# Designing a minibinder for a Hymenobacter GspG-domain protein

The target is a type II secretion system protein GspG C-terminal domain-containing protein from an unclassified Hymenobacter.

Target sequence: MIPVWQWQDTTTKRRADTIIQQLTIYQKQHGHYPDSLEQLVPQQLTKVPSTAKGLLHGRPFIYKIHFHQPDSANALANQNYSIQYYSGTMVEASYDSRSRKWHYDD

Starting binder sequence: SNYYYYNYYYYQYYLRKILKRFIKKMIRRIIKRVKGKDKKLVKLLKRALKVVEKNPNISVELLDMFLEDLLYFYFNPGFSSKKLEKAIKRILAQ

Predicted starting complex, target first:
Amino acid sequence: MIPVWQWQDTTTKRRADTIIQQLTIYQKQHGHYPDSLEQLVPQQLTKVPSTAKGLLHGRPFIYKIHFHQPDSANALANQNYSIQYYSGTMVEASYDSRSRKWHYDD
Amino acid sequence: SNYYYYNYYYYQYYLRKILKRFIKKMIRRIIKRVKGKDKKLVKLLKRALKVVEKNPNISVELLDMFLEDLLYFYFNPGFSSKKLEKAIKRILAQ
Repeated sequence: MIPVWQWQDTTTKRRADTIIQQLTIYQKQHGHYPDSLEQLVPQQLTKVPSTAKGLLHGRPFIYKIHFHQPDSANALANQNYSIQYYSGTMVEASYDSRSRKWHYDD
Repeated sequence: SNYYYYNYYYYQYYLRKILKRFIKKMIRRIIKRVKGKDKKLVKLLKRALKVVEKNPNISVELLDMFLEDLLYFYFNPGFSSKKLEKAIKRILAQ
């Protein structure tokens, strides 16, 4: 594997870990996750980092909010999120806040 | 304001042109390498070349991802032609 692609993968995961850490802090402060990653700016992040995937500039992470079913008295407190990016070679990478694991869809 | 939307579309237009130029270069290099070895891949690449040249509306994201996959195939021994064929077919659907 070419070292530049190893760097891109490692860097993308590090940047995702930064976002994940700030989402945890935001949730503890507000009782829910933000609707968009831009809500972490400027208090928690100077800017929303992009992936290191992409040739001219990094492609953005895709952030989605999901609601845990069923029957929560407080749906906002039971939400979870995912963070996704195109990893290359027809593979999508996705982090799920409930499992706290990365999944790779081919 | 309109200035923000105008600059965004202008920027997207030039990004597409730049990415298409590099995509065409990489397609031609890959064709040279696999000509006589993989007739199916050569045919798919020639079709992708036409789509990239003729369709002005392929998104910057798709062009960027496609160029990345072409580079990965070209520089990574053992990268599957089956995966590159999938990436080509995604472009052909444009």

All structures and binding effects described here are computed, not measured.

## Variant 1

Problem: Do the predictions support prioritizing D64A/D69Y over the starting design, the current lead?

Solution: No, predicted binding falls. In the lead's third helix, Asp64 forms a salt bridge with target Arg59 and hydrogen-bonds to the Leu55 backbone, while Asp69 hydrogen-bonds to target Tyr86 and the Thr89 backbone. The variant cannot be placed reliably, perhaps because both carboxylates are gone.

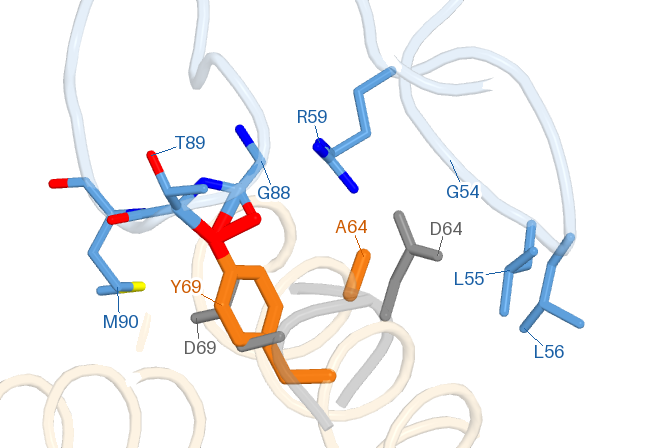
D64A and D69Y near target Leu55, Arg59 and Thr89, with old side chains gray, new ones orange and target residues blue. Only one of the repeated predictions is pictured each time, with dashes for its possible hydrogen bonds; the discussion ignores those that don't recur across predictions.

## Variant 2

Problem: Should M65L/E68Q/D69T be expected to bind worse than the current lead?

Solution: Yes, it is predicted to be worse. The lead's Met65 lies against target Arg59 and Tyr86, and its Glu68 pairs with Arg59 and hydrogen-bonds to the Gly54 backbone. No dependable pose emerges for the variant. Neutralizing both Glu68 and Asp69 is a plausible cause, though branched Leu65 may also fit poorly.

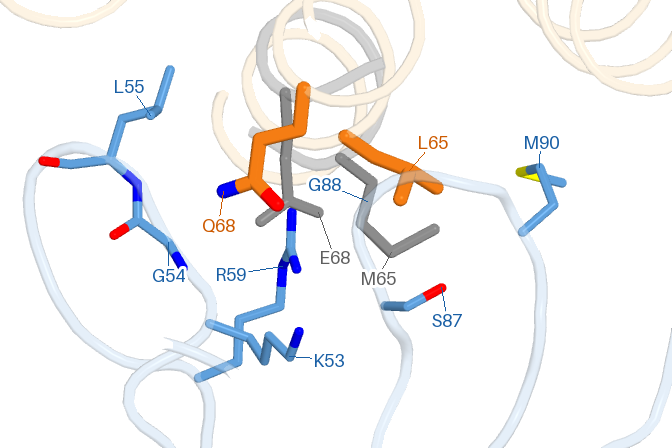
M65L and E68Q near target Gly54, Arg59 and Gly88.

## Variant 3

Problem: Is the predicted effect of E61D/K83R/R90F on affinity enhancing, neutral or detrimental?

Solution: Enhancing, and this variant becomes the current lead. In the binder's fourth helix, Lys83 contacts target Thr89 and Asp106; Arg83 instead reaches the Ser87 backbone and pairs with Glu92. Phe90 keeps arginine's contact with target Met90 and adds Thr89, plausibly offering a better nonpolar surface. Position 61 has no steady contact, and binder Asp69 loses its bond to target Tyr86. No single substitution can be credited.

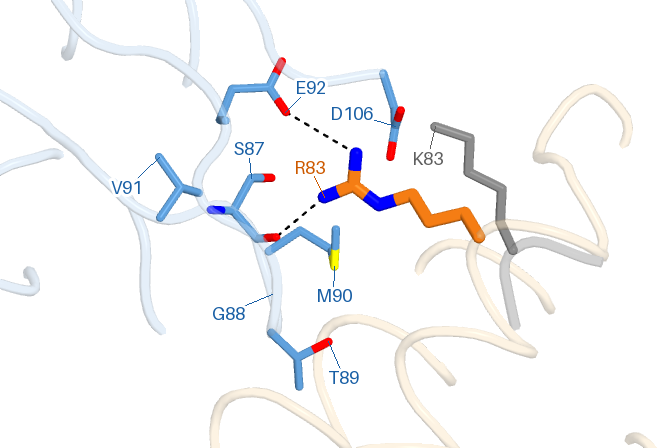
K83R near target Ser87, Thr89, Glu92 and Asp106.

## Variant 4

Problem: Is L19A/L71M tolerated without loss of predicted affinity?

Solution: No, the predicted loss is large. Leu19 in the binder's first helix rests on target Leu56, and Leu71 in its third rests on Leu55. The variant's placement is uncertain. A shorter alanine and a more flexible methionine may cover these exposed loop leucines less well.

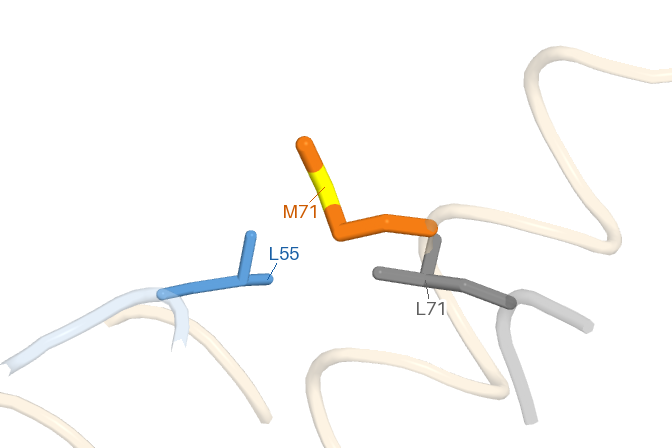
L71M beside target Leu55.

## Variant 5

Problem: Is M26I/A87V likely to hurt the modelled interaction?

Solution: No, it is predicted to help greatly, and the variant becomes the current lead. Binder Ala87 touches only target Thr89, whereas valine also reaches Met90, perhaps filling spare room. Binder Asp69 regains its bond to target Tyr86, and Glu68 trades a bond to the Gly88 backbone for one to Gln8. Position 26 has no steady target contact, but Ile26 could still contribute through the fold.

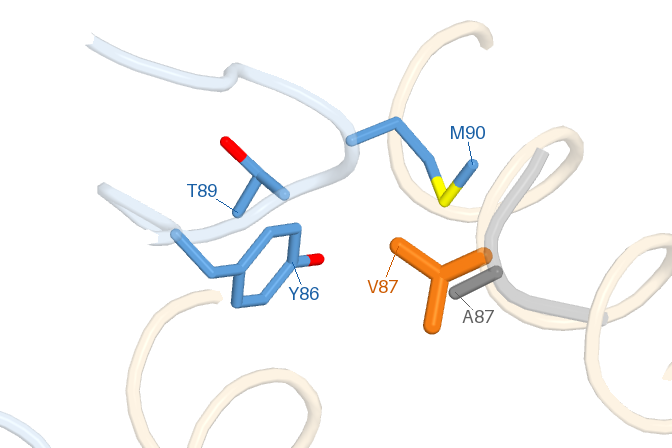
A87V near target Tyr86, Thr89 and Met90.

## Variant 6

Problem: Do the predictions suggest that L71F/F90L favours binding or disfavours it?

Solution: It strongly disfavours predicted binding. The lead sets Leu71 against target Leu55 and Phe90 against target Met90, but the variant has no trustworthy pose. Both positions stay hydrophobic, so shape probably matters: a ring may crowd the first site, or leucine may underfill the second.

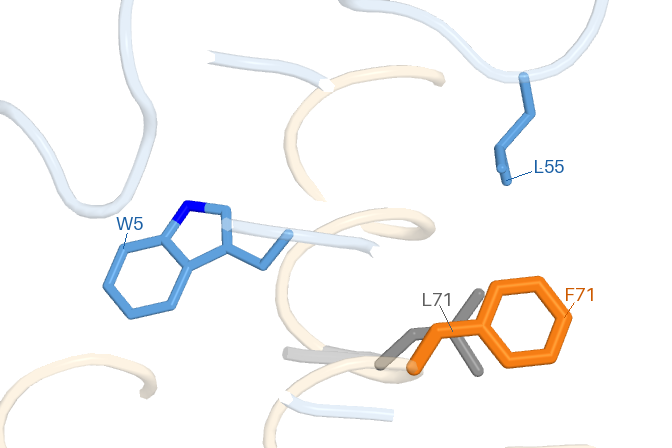
L71F near target Trp5 and Leu55.

## Variant 7

Problem: On predicted binding, does L67Y/D69F/F79L deserve priority?

Solution: No, predicted binding falls sharply. The lead's Leu67 contacts target Leu55, and its loop residue Phe79 touches Thr89. Its Asp69 nestles against target Tyr86, Gly88 and Thr89, making hydrogen bonds that a phenylalanine side chain cannot. That loss, or added bulk at position 67, may explain why no reliable complex is found.

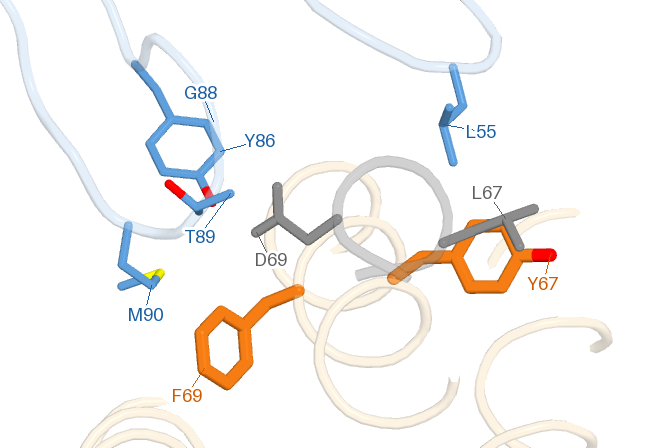
L67Y and D69F near target Leu55, Tyr86 and Thr89.

## Variant 8

Problem: Is F79Y/V87A/F90R expected to bind worse than the current lead?

Solution: Yes, far worse in the prediction. Binder Tyr79 preserves the contact with target Thr89, but Ala87 loses it and touches only Met90. Binder Arg90 keeps Met90 and adds a hydrogen bond to target Tyr86, while Glu68 loses its bond to target Gln8. The new bond apparently does not compensate for undoing the nonpolar pair of Val87 and Phe90.

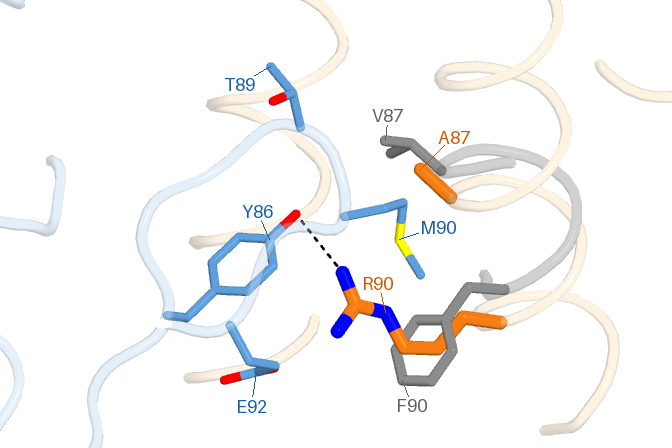
V87A and F90R near target Tyr86, Thr89 and Met90.

## Variant 9

Problem: How would you classify the computed effect of Y13S/K25I/N76Q on affinity: enhancing, neutral or detrimental?

Solution: Enhancing, so this variant becomes the current lead. Positions 13 and 25 in the binder's first helix have no steady target contact before or after. Loop residue Asn76 only grazes target Met1, Ile2 and Trp5, and Gln76 grazes just Met1. The contacts do not explain the gain.

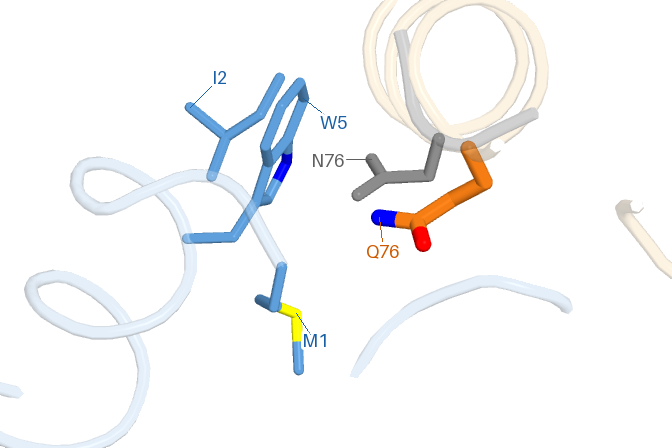
N76Q near target Met1, Ile2 and Trp5.

## Variant 10

Problem: Can the binder accept R33K/L49I/Y74E and keep its predicted affinity?

Solution: No, much of the predicted affinity is lost. None of these positions steadily contacts the target in either design, yet the pose shifts. Binder Asp69 loses its hold on target Tyr86, despite gaining a hydrogen bond to Thr89, and binder Tyr72 gains one to target Gln8. The effect is presumably indirect, perhaps through altered packing among the binder's helices.

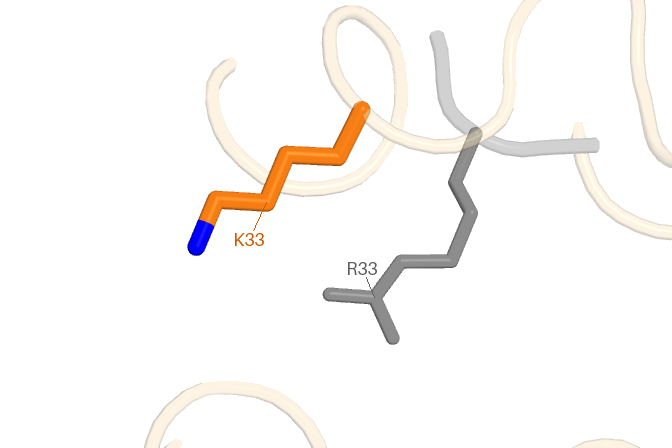
R33K, with no target residue close enough to be drawn.

## Variant 11

Problem: Is L15D/E68Q likely to harm the predicted interaction?

Solution: Yes, it is predicted to hurt badly. Binder Gln68 keeps glutamate's hydrogen bonds to target Gln8 and the Gly54 backbone but loses the Arg59 salt bridge. In the first helix, Asp15 touches target Leu56 as leucine does, now putting a charge against a nonpolar side chain. Binder Asp64 also loses its bond to the Leu56 backbone. Either substitution could be costly.

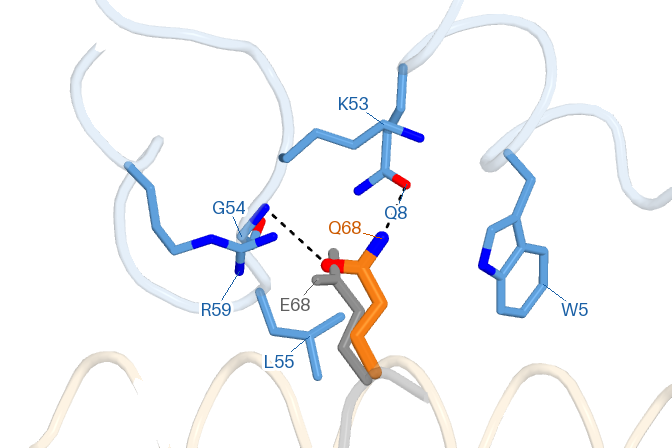
E68Q near target Gln8, Gly54 and Arg59.

## Variant 12

Problem: Does D64S/F75M/V87L favour or disfavour modelled binding?

Solution: It disfavours modelled binding. Binder Asp64 bonds to the backbone of target Leu55 and Leu56 and pairs with Arg59; serine merely touches Leu56. Binder Met75 retains phenylalanine's contacts with target Ile2 and Trp5, while Leu87 keeps Met90 but loses Thr89. The lost aspartate network is a likely contributor, though the substitutions are not separated.

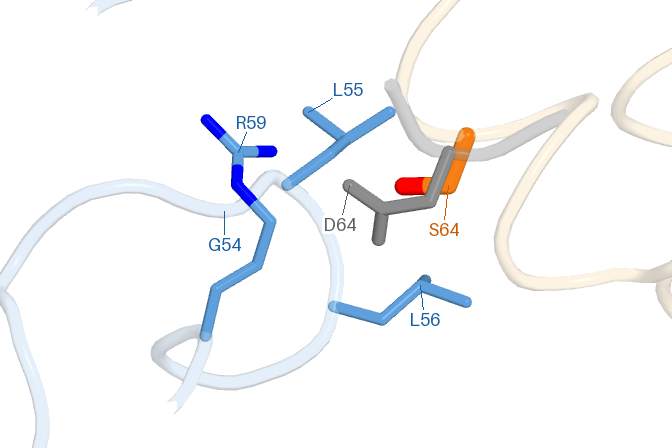
D64S near target Leu55, Leu56 and Arg59.

## Variant 13

Problem: Do the predictions give a reason to prioritize Y3H/R33K?

Solution: No particular reason; predicted binding is about the same, and the current lead stays. Neither first-helix position steadily contacts the target, although binder Leu19 gains a contact with target Leu56. Since R33K appears harmless here, L49I or Y74E is the likelier source of the loss in variant 10.

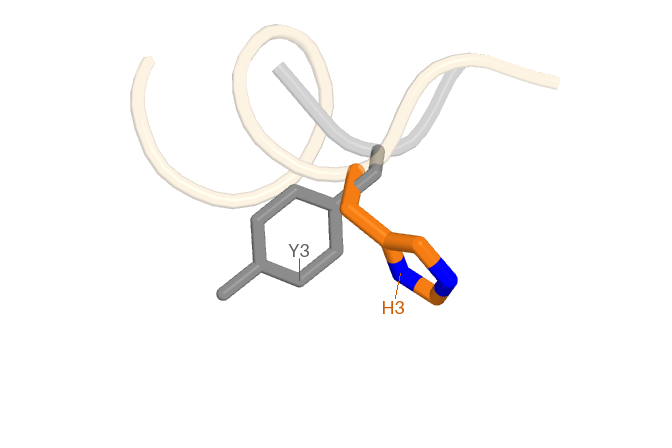
Y3H, with no target residue near enough to be shown.

## Variant 14

Problem: Should we expect D64N/Y72I/F90V to bind worse than the current lead?

Solution: Yes, it is predicted to be much worse. Asparagine resembles binder Asp64 in shape but lacks the charge to pair with target Arg59. The other substitutions remove the binder's rings from target Trp5 and Thr89 (Tyr72) and from Met90 (Phe90). With no credible pose, the blame cannot be divided.

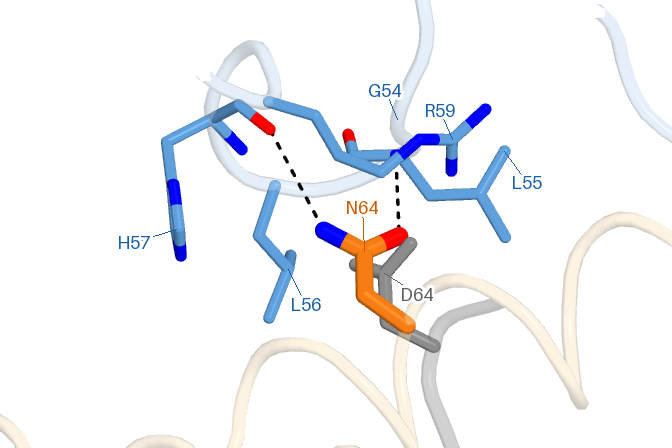
D64N near target Leu55, Leu56 and Arg59.

## Variant 15

Problem: Is D64Q/D69E/Y72K enhancing, neutral or detrimental for predicted affinity?

Solution: Strongly detrimental, and the modelled placement is unreliable. Binder Gln64 gives up the charge facing target Arg59, and Lys72 replaces the ring against target Trp5. Binder Glu69 keeps its charge but may be too long for aspartate's place beside target Tyr86 and Thr89.

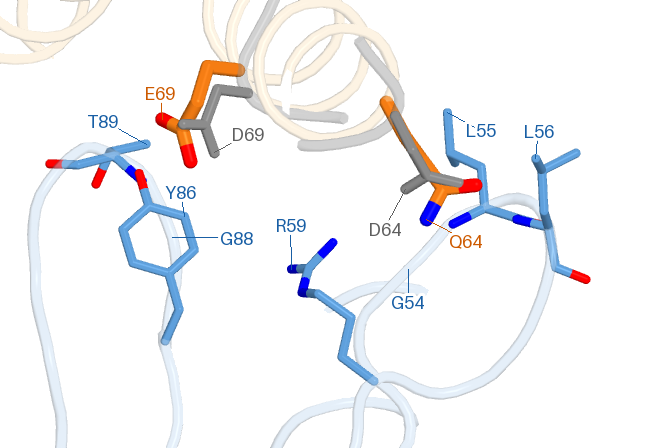
D64Q and D69E, with the variant laid onto the earlier design's pose, near target Arg59, Tyr86 and Thr89.

## Variant 16

Problem: Is E68F/D69N/F73I tolerated without a drop in computed affinity?

Solution: No, computed affinity drops steeply. Binder Phe68 cannot reproduce glutamate's bonds to target Gln8 and Arg59. Asn69 turns one accepting oxygen into a hydrogen-bond donor beside target Tyr86, and Ile73 replaces a ring that touches Thr89. The complex is not confidently modelled, plausibly because neighbouring polar anchors change together.

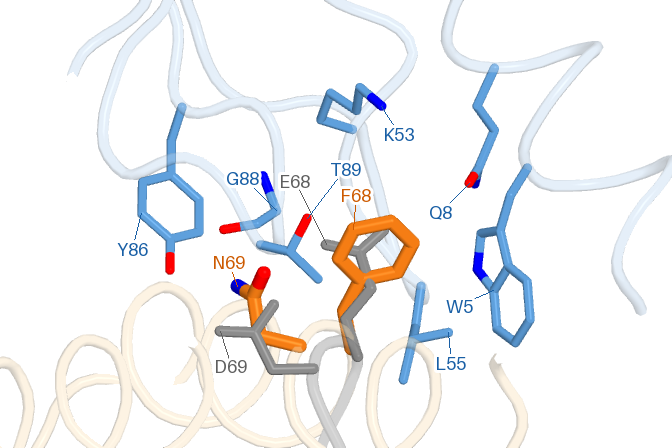
E68F and D69N near target Gln8, Tyr86 and Thr89.

## Variant 17

Problem: Would D64E/R83K/F90R be expected to hurt the interaction?

Solution: Yes, it is predicted to hurt. Binder Glu64 keeps the salt bridge with target Arg59 but loses the Leu56 backbone bond, suggesting that length matters as well as charge. In the current lead, Arg83 bonds to target Asp106 and the Thr89 backbone; lysine keeps both bonds but loses the packing on Thr89. Binder Arg90 again bonds to target Tyr86, while binder Glu68 loses Gln8 and Leu71 loses Leu55.

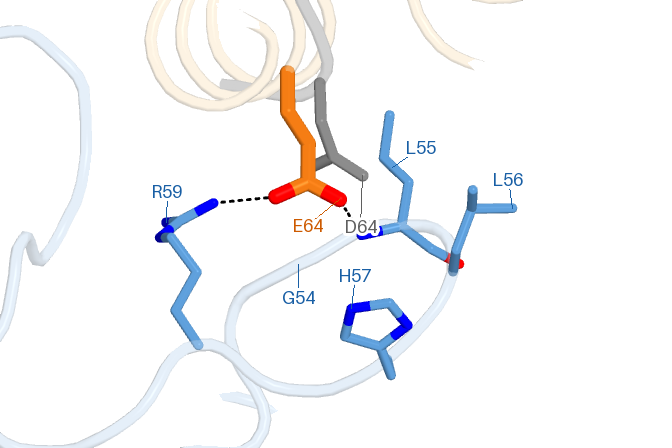
D64E near target Leu55, Leu56 and Arg59.

## Variant 18

Problem: Is E68Q/V87I/F90L predicted to favour binding or disfavour it?

Solution: It strongly disfavours predicted binding, and no convincing pose is found. Binder Gln68 removes a charge facing target Arg59, while Ile87 and Leu90 reshape the surface that meets target Thr89 and Met90. Each change is chemically modest, but together they may loosen two separate parts of the interface.

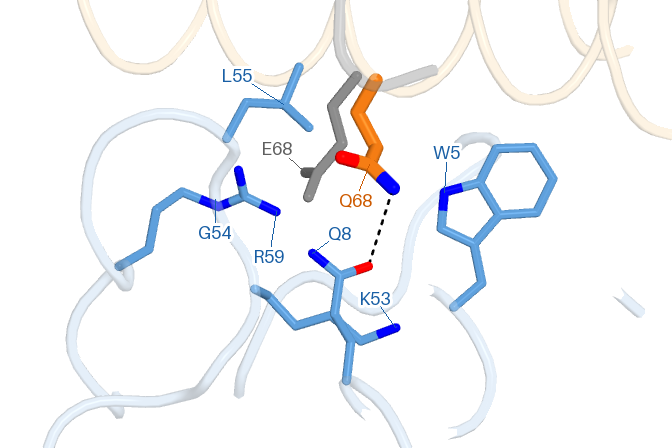
E68Q near target Gln8, Leu55 and Arg59.

## The resulting design

The best design is variant 9, which carries Y13S/K25I/M26I/E61D/N76Q/K83R/A87V/R90F. It has a confidently modelled interface and is predicted to bind far better than the starting design.

Final binder sequence: SNYYYYNYYYYQSYLRKILKRFIKIIIRRIIKRVKGKDKKLVKLLKRALKVVEKNPNISVDLLDMFLEDLLYFYFQPGFSSKRLEKVIKFILAQ

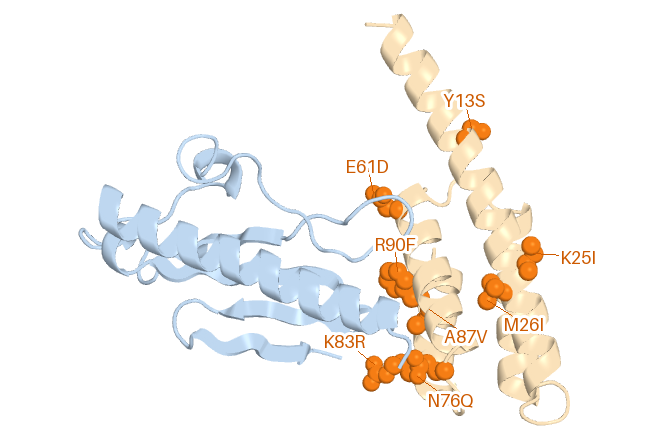
The whole final complex, with the target pale blue, the binder pale orange and side chains that differ from the start as orange spheres.

## What this target wants from a binder

Every variant combines substitutions, so these preferences are inferences. The predictions favour three acidic residues on the binder's third helix: Asp64 and Glu68 facing target Arg59 and the nearby loop backbone, and Asp69 meeting target Tyr86 and Thr89. Every variant that alters one fares worse, even when the charge is kept.

Around them, the predictions favour nonpolar cover: binder Leu15 on target Leu56, Leu67 and Leu71 on Leu55, Tyr72 and Phe75 on Trp5, and Phe73 on Thr89. On the fourth helix, they favour compact Val87 and aromatic Phe90 against target Met90, with Arg83 reaching Thr89 and Asp106.

The predictions argue against neutralizing or lengthening the acids, placing charge against the target's leucines, and replacing binder Leu71, Val87 or Phe90, even with other hydrophobic residues. They also call for care away from the interface, where substitutions can shift the modelled pose.